# Designing a minibinder against an SMI1/KNR4 family protein

The binder covers a mixed surface of strands, loops and a stretch of helix on an SMI1/KNR4 family protein from Bacteroidales. This patch is rich in acidic and polar side chains, with a few arginines and aromatic rings among them. All structures and binding effects here, however plausible, are computed rather than measured.

Target sequence: MTVEDFINKAKNQDSRNFFEPYTGDISSVPSGIVELYRKANPINVEIDTRKFGSIHFYPLEDLENLKNDYSFMPKDSFIFASNNGDPIFIENSRFYITYESRFNPEQLSDSFESFLDYIKIK

Starting binder, 93 residues: MKLTKEEILEIVKELDPEVVEELREELKELIEEFLKNWDPNKITRAVNPEAGIYITAYKSRDEGGYKLKVIIDRPDGVKELIIPYKPDELKLN

Predicted starting complex, target first:
């Protein structure tokens, strides 16, 4: 699933899902997900999935605060979403989820497009 | 629904009565910290890793706009409960 397909599917799923291209500095965003933010910074985006239920996607403006909120996570982890508070993150160009209480990462995919396929967006 | 300190204690008691009995004062302090720090624009967390108690509020578009998550993470396993709430339902009392 491409970023464009994701945007369209998200908007069709719920009209509250809103995206806005980000024109500021994205140098801190890993290359594996930078296309999402450049094209469609998620604003109030929550996606129903068959694999995990609801996934919340955070806007780029929230990402620094997410590091503070998830300070138990390794410093190299890039948190961009969550499933009921469990962080979804990128580390070493791979996509993971872990419990917020117990670090036990499960690899979900090795790219953003395969991550979107893996979560089975309704 | 109104989520006071007493209601959060009741929730934790249903999840793990032993924790409420054993760690009552630590739990009360943690709930007070959570309620004082709660911010609708952030993920609010109050954590006691030694006791294995995690209280988190996070944004959700389901019922009320937020969810309260209580985790009991102890050697015998992890227990969790998730409760939807509205911003005006949290009270520091």
């Amino acid at each position: 699933m491409t970023v464009e397909d994701f945007i369209n599917k998200a908007k069709n799923q719920d009209s509250r899902n809103f995206f806005e291209p980000y024109t500021g500095d994205i140098s801190s965003v890993p290359s594996g997900i930078v296309e999402l933010y450049r094209k469609a910074n998620p604003i109030n985006v929550e996606i129903d999935t068959r694999k995990f239920g609801s996934i919340h996607f955070y806007p780029l403006e929230d990402l620094e605060n997410l590091k503070n909120d998830y300070s138990f996570m390794p410093k190299d982890s890039f948190i961009f979403a969550s499933n009921n508070g469990d962080p979804i993150f990128i580390e070493n160009s791979r996509f993971y989820i872990t419990y917020e209480s117990r670090f036990n990462p499960e690899q979900l995919s090795d790219s953003f497009e395969s991550f979107l396929d893996y979560i089975k967006i309704k | 629904m109104k989520l006071t300190k007493e209601e959060i204690l009741e929730i934790v008691k249903e999840l793990d009565p032993e924790v409420v009995e054993e760690l009552r004062e630590e739990l009360k302090e943690l709930i007070e910290e959570f309620l004082k720090n709660w911010d609708p624009n952030k993920i609010t967390r109050a954590v006691n890793p030694e006791a294995g108690i995690y209280i988190t509020a996070y944004k959700s578009r389901d019922e009320g706009g937020y969810k309260l998550k209580v985790i009991i993470d102890r050697p015998d396993g992890v227990k969790e409960l998730i409760i939807p709430y509205k911003p005006d339902e949290l009270k520091l009392n």

Trial 1. R45H+Y54S+R61H+R74E is predicted to bind much more weakly than the starting design, and no reliable pose emerges. Binder Arg45, on the first strand, had formed a salt bridge with target Glu100, while the binder's loop residue Arg61 paired with target Asp14. Histidine is shorter and mostly neutral, so it probably sustains neither pairing.

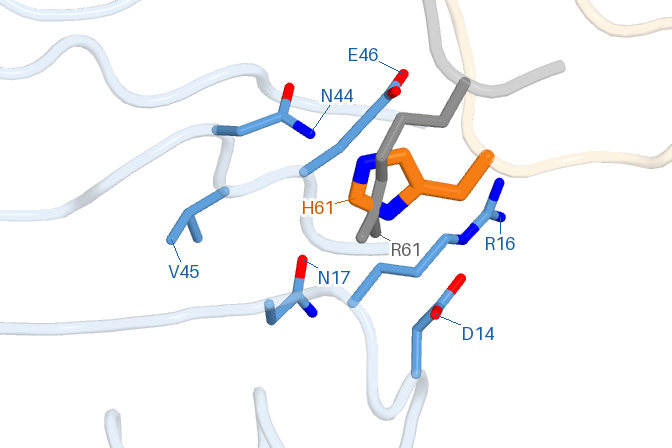
R61H beside target Asp14, Arg16, Asn17 and Glu46, with the old side chain gray, the new one orange and target residues blue. The close-ups each come from a single predicted structure, whose polar contacts are dashed; the text goes by what most predictions agree on, which may be fewer bonds.

Trial 2. R45Y+R61Y+D62Y+K69F is strongly disfavored by the calculation, which cannot place the binder with confidence. Binder Lys69, on the third strand, had bridged target Asp86 and Glu100. Trading it and both arginines for aromatic rings likely leaves acidic target groups without partners.

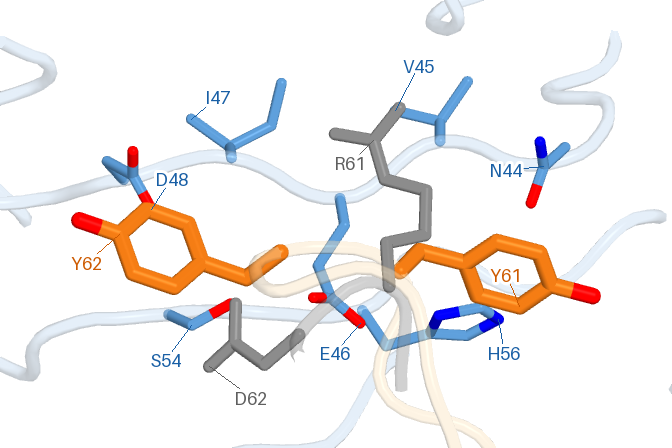
R61Y+D62Y laid onto the earlier pose, near target Asn44, Glu46 and His56.

Trial 3. With R45E+Y54F+R61Y+V78A, the modelled interaction gets far weaker and the pose is uncertain. Glutamate at binder position 45 would face target Glu100, plausibly turning attraction into repulsion. Binder Tyr61 also lacks the charge that paired with target Asp14.

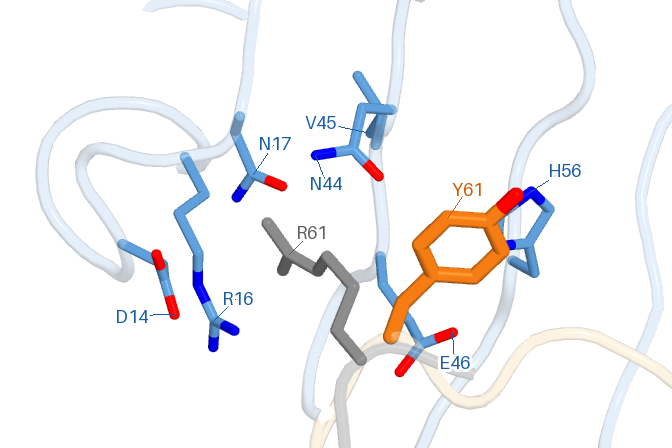
R61Y laid onto the earlier pose, near target Asp14, Arg16 and Glu46.

Trial 4. R45L+Y58F+R61K+K67T is far less likely to bind, by the model, and finds no convincing placement. Lysine preserves the charge at binder position 61, but Leu45 cannot pair with target Glu100. Binder Phe58 lacks the hydroxyl that bonded to the backbone of target Asn84. Which loss matters most is unclear.

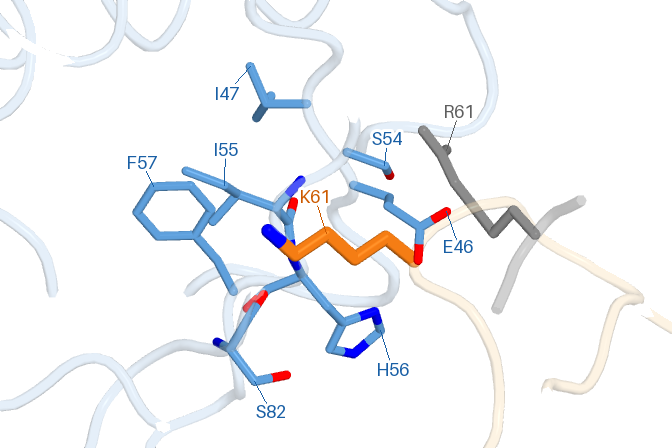
R61K laid onto the earlier pose, near target Glu46, Ser54 and His56.

Trial 5. K28E+K42R+Y58F+R61Q is predicted to bind more tightly and becomes the best design so far. In a binder loop, Arg42 packs against target Asn65 and forms a salt bridge with Asp69, where lysine made no lasting contact. Binder Gln61 gives up the bridge to target Asp14 but still hydrogen-bonds to Asn17 and the backbones of Asn44 and Glu46. Being neutral, it adds a backbone bond to target Arg16 without putting a like charge beside it. Binder Phe58 still rests on target Asn84 and Gly85, and binder Glu28 lies away from the interface. Arg42 and Gln61 are plausible contributors, though neither is tested alone.

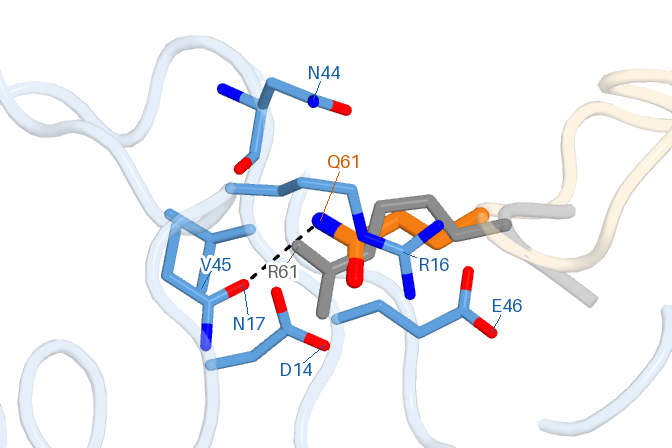
R61Q among target Asp14, Arg16, Asn17, Asn44 and Glu46.

Trial 6. R45L+F58Q+K59R+D73Y is predicted to destabilize the complex severely, leaving no trustworthy pose. Binder Arg45 had paired with target Glu100, and binder Asp73, on the third strand, with target Arg102. Neither leucine nor tyrosine carries a charge, so both salt bridges are presumably lost.

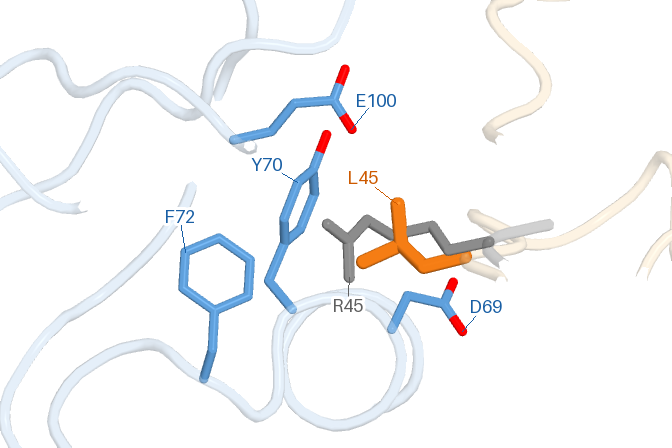
R45L laid onto the earlier pose, near target Asp69, Phe72 and Glu100.

Trial 7. The calculation heavily disfavors R42K+Y54R+F58R+K59V and cannot settle on a pose. On the binder's second strand, Tyr54 had lain against target Ser101, and Phe58 against Asn84 and Gly85. Flexible, charged arginines may replace these flat rings poorly. Binder position 42 also reverts to the lysine that made no lasting contact.

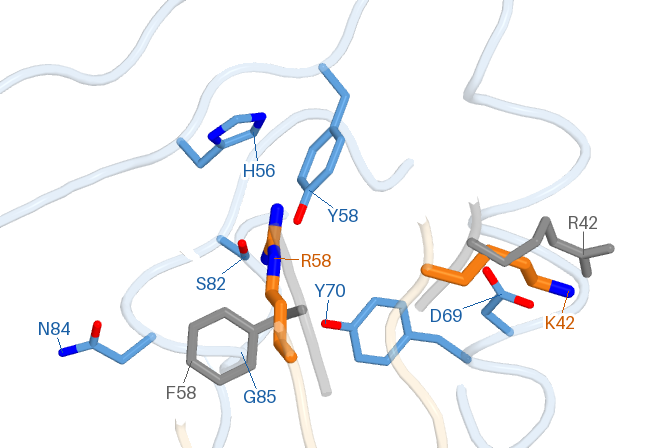
F58R+R42K laid onto the earlier pose, near target Asp69, Asn84 and Gly85.

Trial 8. R45L+Y54E+F58T+K69R is predicted to bind far more weakly, with its placement unresolved. The binder loses the same two rings and the charge of Arg45. Its new Glu54 would also sit close to target Glu100, a possible source of repulsion.

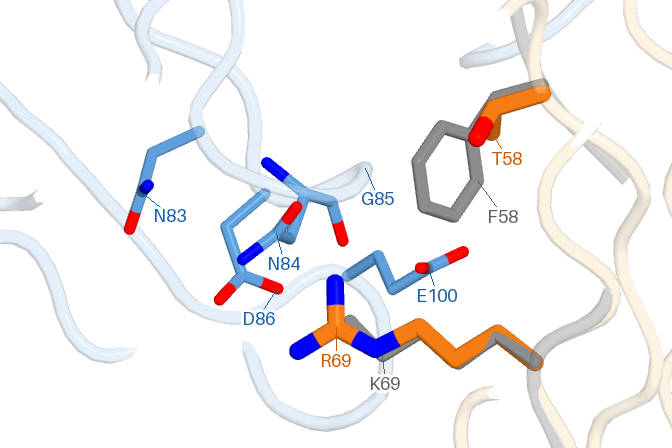
K69R+F58T laid onto the earlier pose, near target Asn84, Asp86 and Glu100.

Trial 9. For I43N+R45V+T56K+D73E, binding is much less likely, by the model, and no dependable pose appears. Binder Ile43 had packed against target Tyr58, Asp69 and Tyr70, and polar asparagine probably suits those rings less well. Binder Val45 is short and uncharged, a poor match for target Glu100.

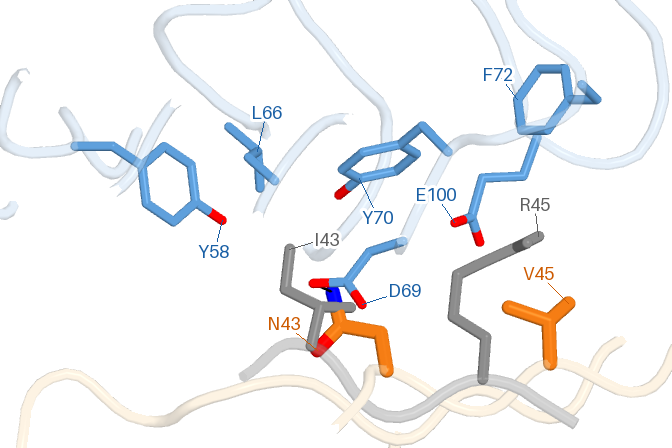
I43N+R45V near target Tyr58, Asp69, Tyr70 and Glu100.

Trial 10. R42H+R45N+F58H+I82M makes the modelled interaction much weaker and the binder's position doubtful. The binder arginines that paired with target Asp69 and Glu100 both give way to shorter, largely neutral residues. Binder Phe58 and Ile82, which packed against target Asn84, change too, so the cause may be shared.

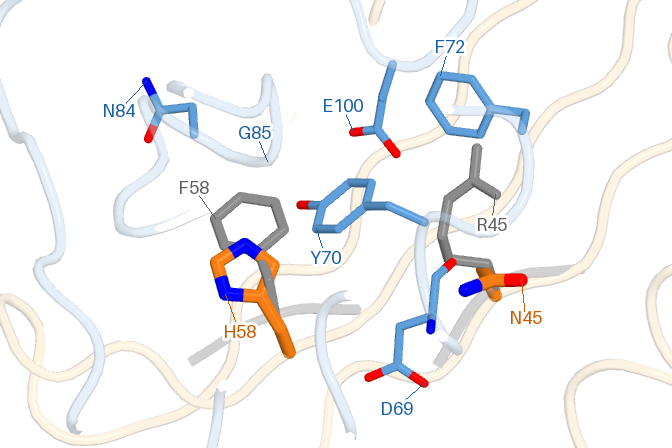
R45N+F58H laid onto the earlier pose, near target Asp69, Asn84 and Glu100.

Trial 11. R45K+Y54F+K69R+D73G is strongly disfavored by the calculation. Binder Lys45 keeps the salt bridge to target Glu100 but loses the bond to its backbone and the packing against Phe72. Binder Arg69 holds target Asp86 while releasing Glu100, and binder Phe54 packs more broadly but no longer bonds to the backbone of target Ser101. Binder Gly73 has no side chain to pair with target Arg102. Together, these losses may outweigh the charges retained.

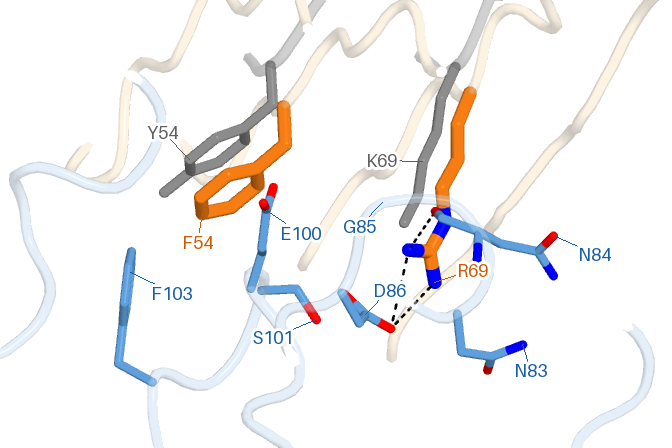
K69R+Y54F near target Asn84, Asp86, Glu100, Ser101 and Phe103.

Trial 12. R42T+F58V+K59A+Q61T is predicted to destabilize the complex greatly, and the model offers no firm pose. All the new side chains are shorter. Binder Thr42 probably cannot reach target Asp69, Val58 offers less surface to target Asn84, and Thr61 may fall short of target Asn17 and Asn44.

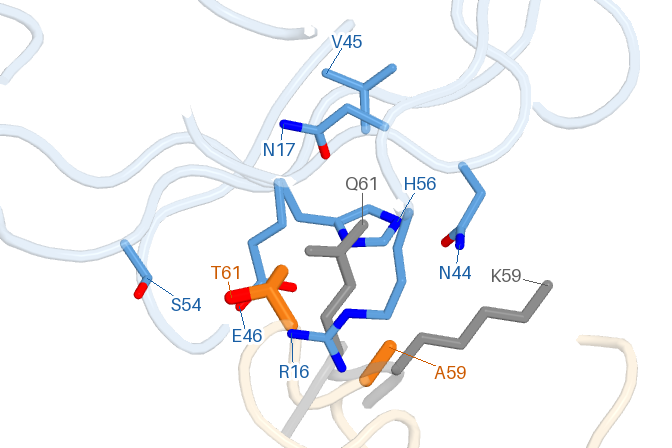
Q61T+K59A laid onto the earlier pose, near target Arg16, Asn17, Glu46 and His56.

Trial 13. Much weaker binding is predicted for R42N+R45K+F58Y+I71T, with no credible placement. Tyr58 was already in the starting binder, and binder Lys45 could reach target Glu100 in trial 11. However, binder Asn42 cannot form the salt bridge with target Asp69, and binder Thr71 offers less hydrophobic surface to target Glu100 and Ser101.

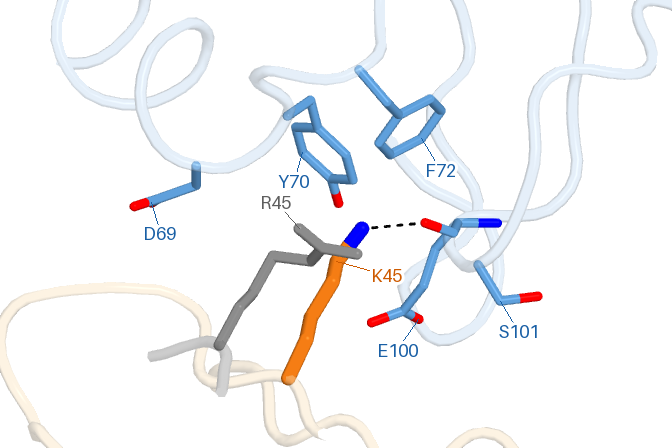
R45K near target Asp69, Phe72 and Glu100.

Trial 14. I11R+V47P+I71V+P75E is predicted to bind far more tightly and is carried forward as the best design so far. Binder Val71 only grazes target Ser101, where isoleucine packed against it and Glu100. Binder Pro47 just brushes target Glu100, while binder Arg11 and Glu75 make no lasting contact. Elsewhere, binder Arg45 gains a hydrogen bond to target Ser71, binder Tyr54 packs against Glu100 and binder Asp73 against Ser101, though binder Lys69 releases Glu100. The new side chains' own contacts do not explain the gain; the sheet may simply sit better.

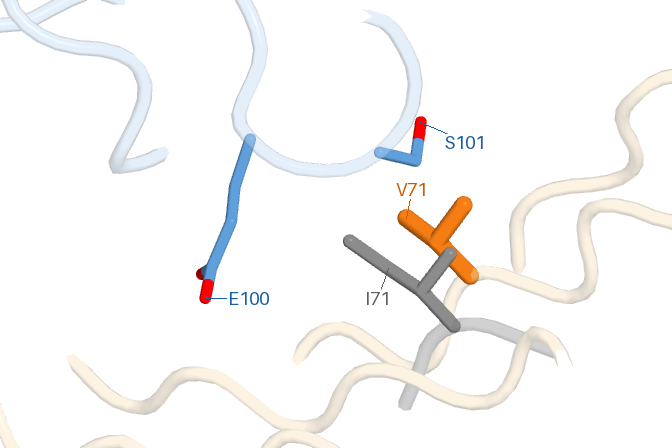
I71V beside target Glu100 and Ser101.

Trial 15. R45S+Y54Q+T56R+K59Q is much less likely to bind, by the model, and its pose cannot be trusted. Binder Arg45 had linked target Asp69, Ser71, Phe72 and Glu100, a span beyond serine's reach. Binder Arg56 puts a positive charge near target Glu100, but apparently does not make up for losing Arg45 and the Tyr54 ring.

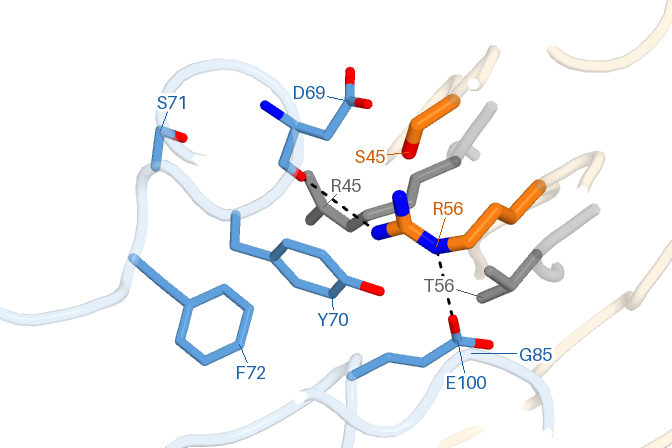
R45S+T56R near target Asp69, Ser71, Phe72 and Glu100.

Trial 16. With R45Q+F58W+Q61A+V78L, the modelled interaction gets far weaker. The binder shifts, and its Gln45 bonds to target Tyr58 and Tyr70 instead of pairing with Glu100. Binder Trp58 moves off target Gly85 toward Glu46, and binder Leu78 leaves target Arg102. Binder Ala61 loses the glutamine's hydrogen bonds, and binder Arg42 swaps target Asp69 for target Asp62. The new contacts seem poor substitutes.

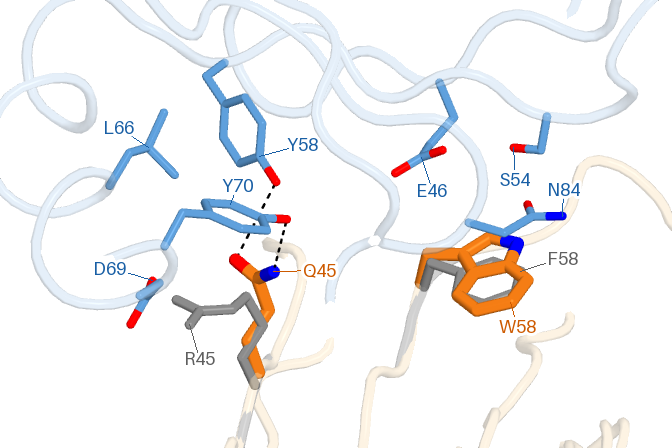
R45Q+F58W near target Glu46, Tyr58, Tyr70 and Asn84, with the old binder laid onto the new pose.

Trial 17. F58M+S60Q+D62N+D73K is predicted to destabilize the complex substantially. Binder Met58 still packs against target Asn84 and Gly85. Binder Asn62 removes a like charge beside target Glu46 and bonds to Arg16, Asn17 and Asn44. But binder Lys73 loses the salt bridge to target Arg102, and the bonds from binder Ile43 to target Asp69 and from binder Arg45 to target Ser71 disappear. The charge reversal is a plausible cause, though not an isolated one.

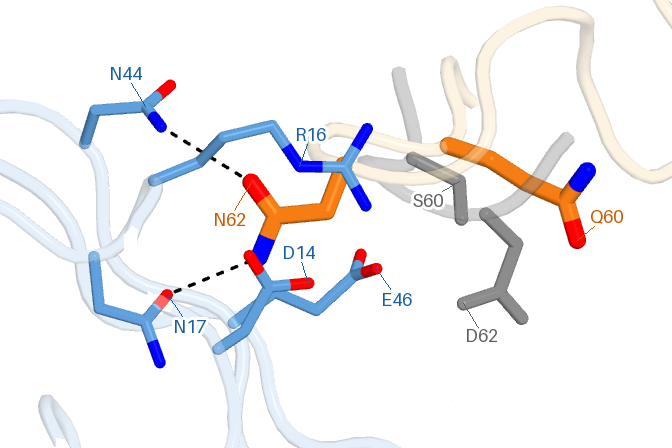
D62N+S60Q near target Arg16, Asn17, Asn44 and Glu46, with the old binder laid onto the new pose.

The best design overall comes from trial 14 and includes the changes from trial 5. It is predicted to bind far more tightly than the start, with a confidently modelled interface.

Final sequence: MKLTKEEILERVKELDPEVVEELREELEELIEEFLKNWDPNRITRAPNPEAGIYITAFKSQDEGGYKLKVVIDREDGVKELIIPYKPDELKLN

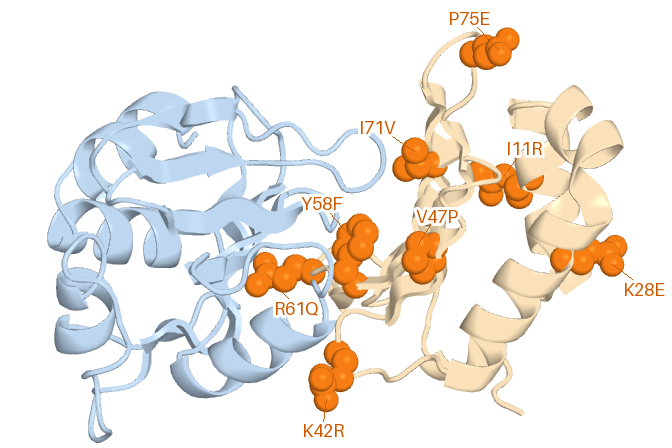
The final complex, with the target pale blue, the binder pale orange and side chains that differ from the start as orange spheres.

What does this target want? Because changes always come in groups, each preference is an inference. The predictions favor matched charges: binder Arg42 facing target Asp69, Arg45 facing Glu100, Lys69 facing Asp86, and Asp73 facing Arg102. They also favor hydrophobic binder Ile43 against target Tyr70, with flat rings at binder position 54 against target Glu100 and Ser101, and at 58 against Asn84 and Gly85. At binder position 61, neutral glutamine suits the polar groups around target Arg16, Asn17, Asn44 and Glu46, while the smaller valine is accommodated at binder position 71.

The predictions argue against shortening the side chains at binder positions 42 and 61, or giving up the rings at 54 and 58. Every variant that replaces binder Arg45, Lys69 or Asp73 fares much worse in the calculation, even when the charge is kept.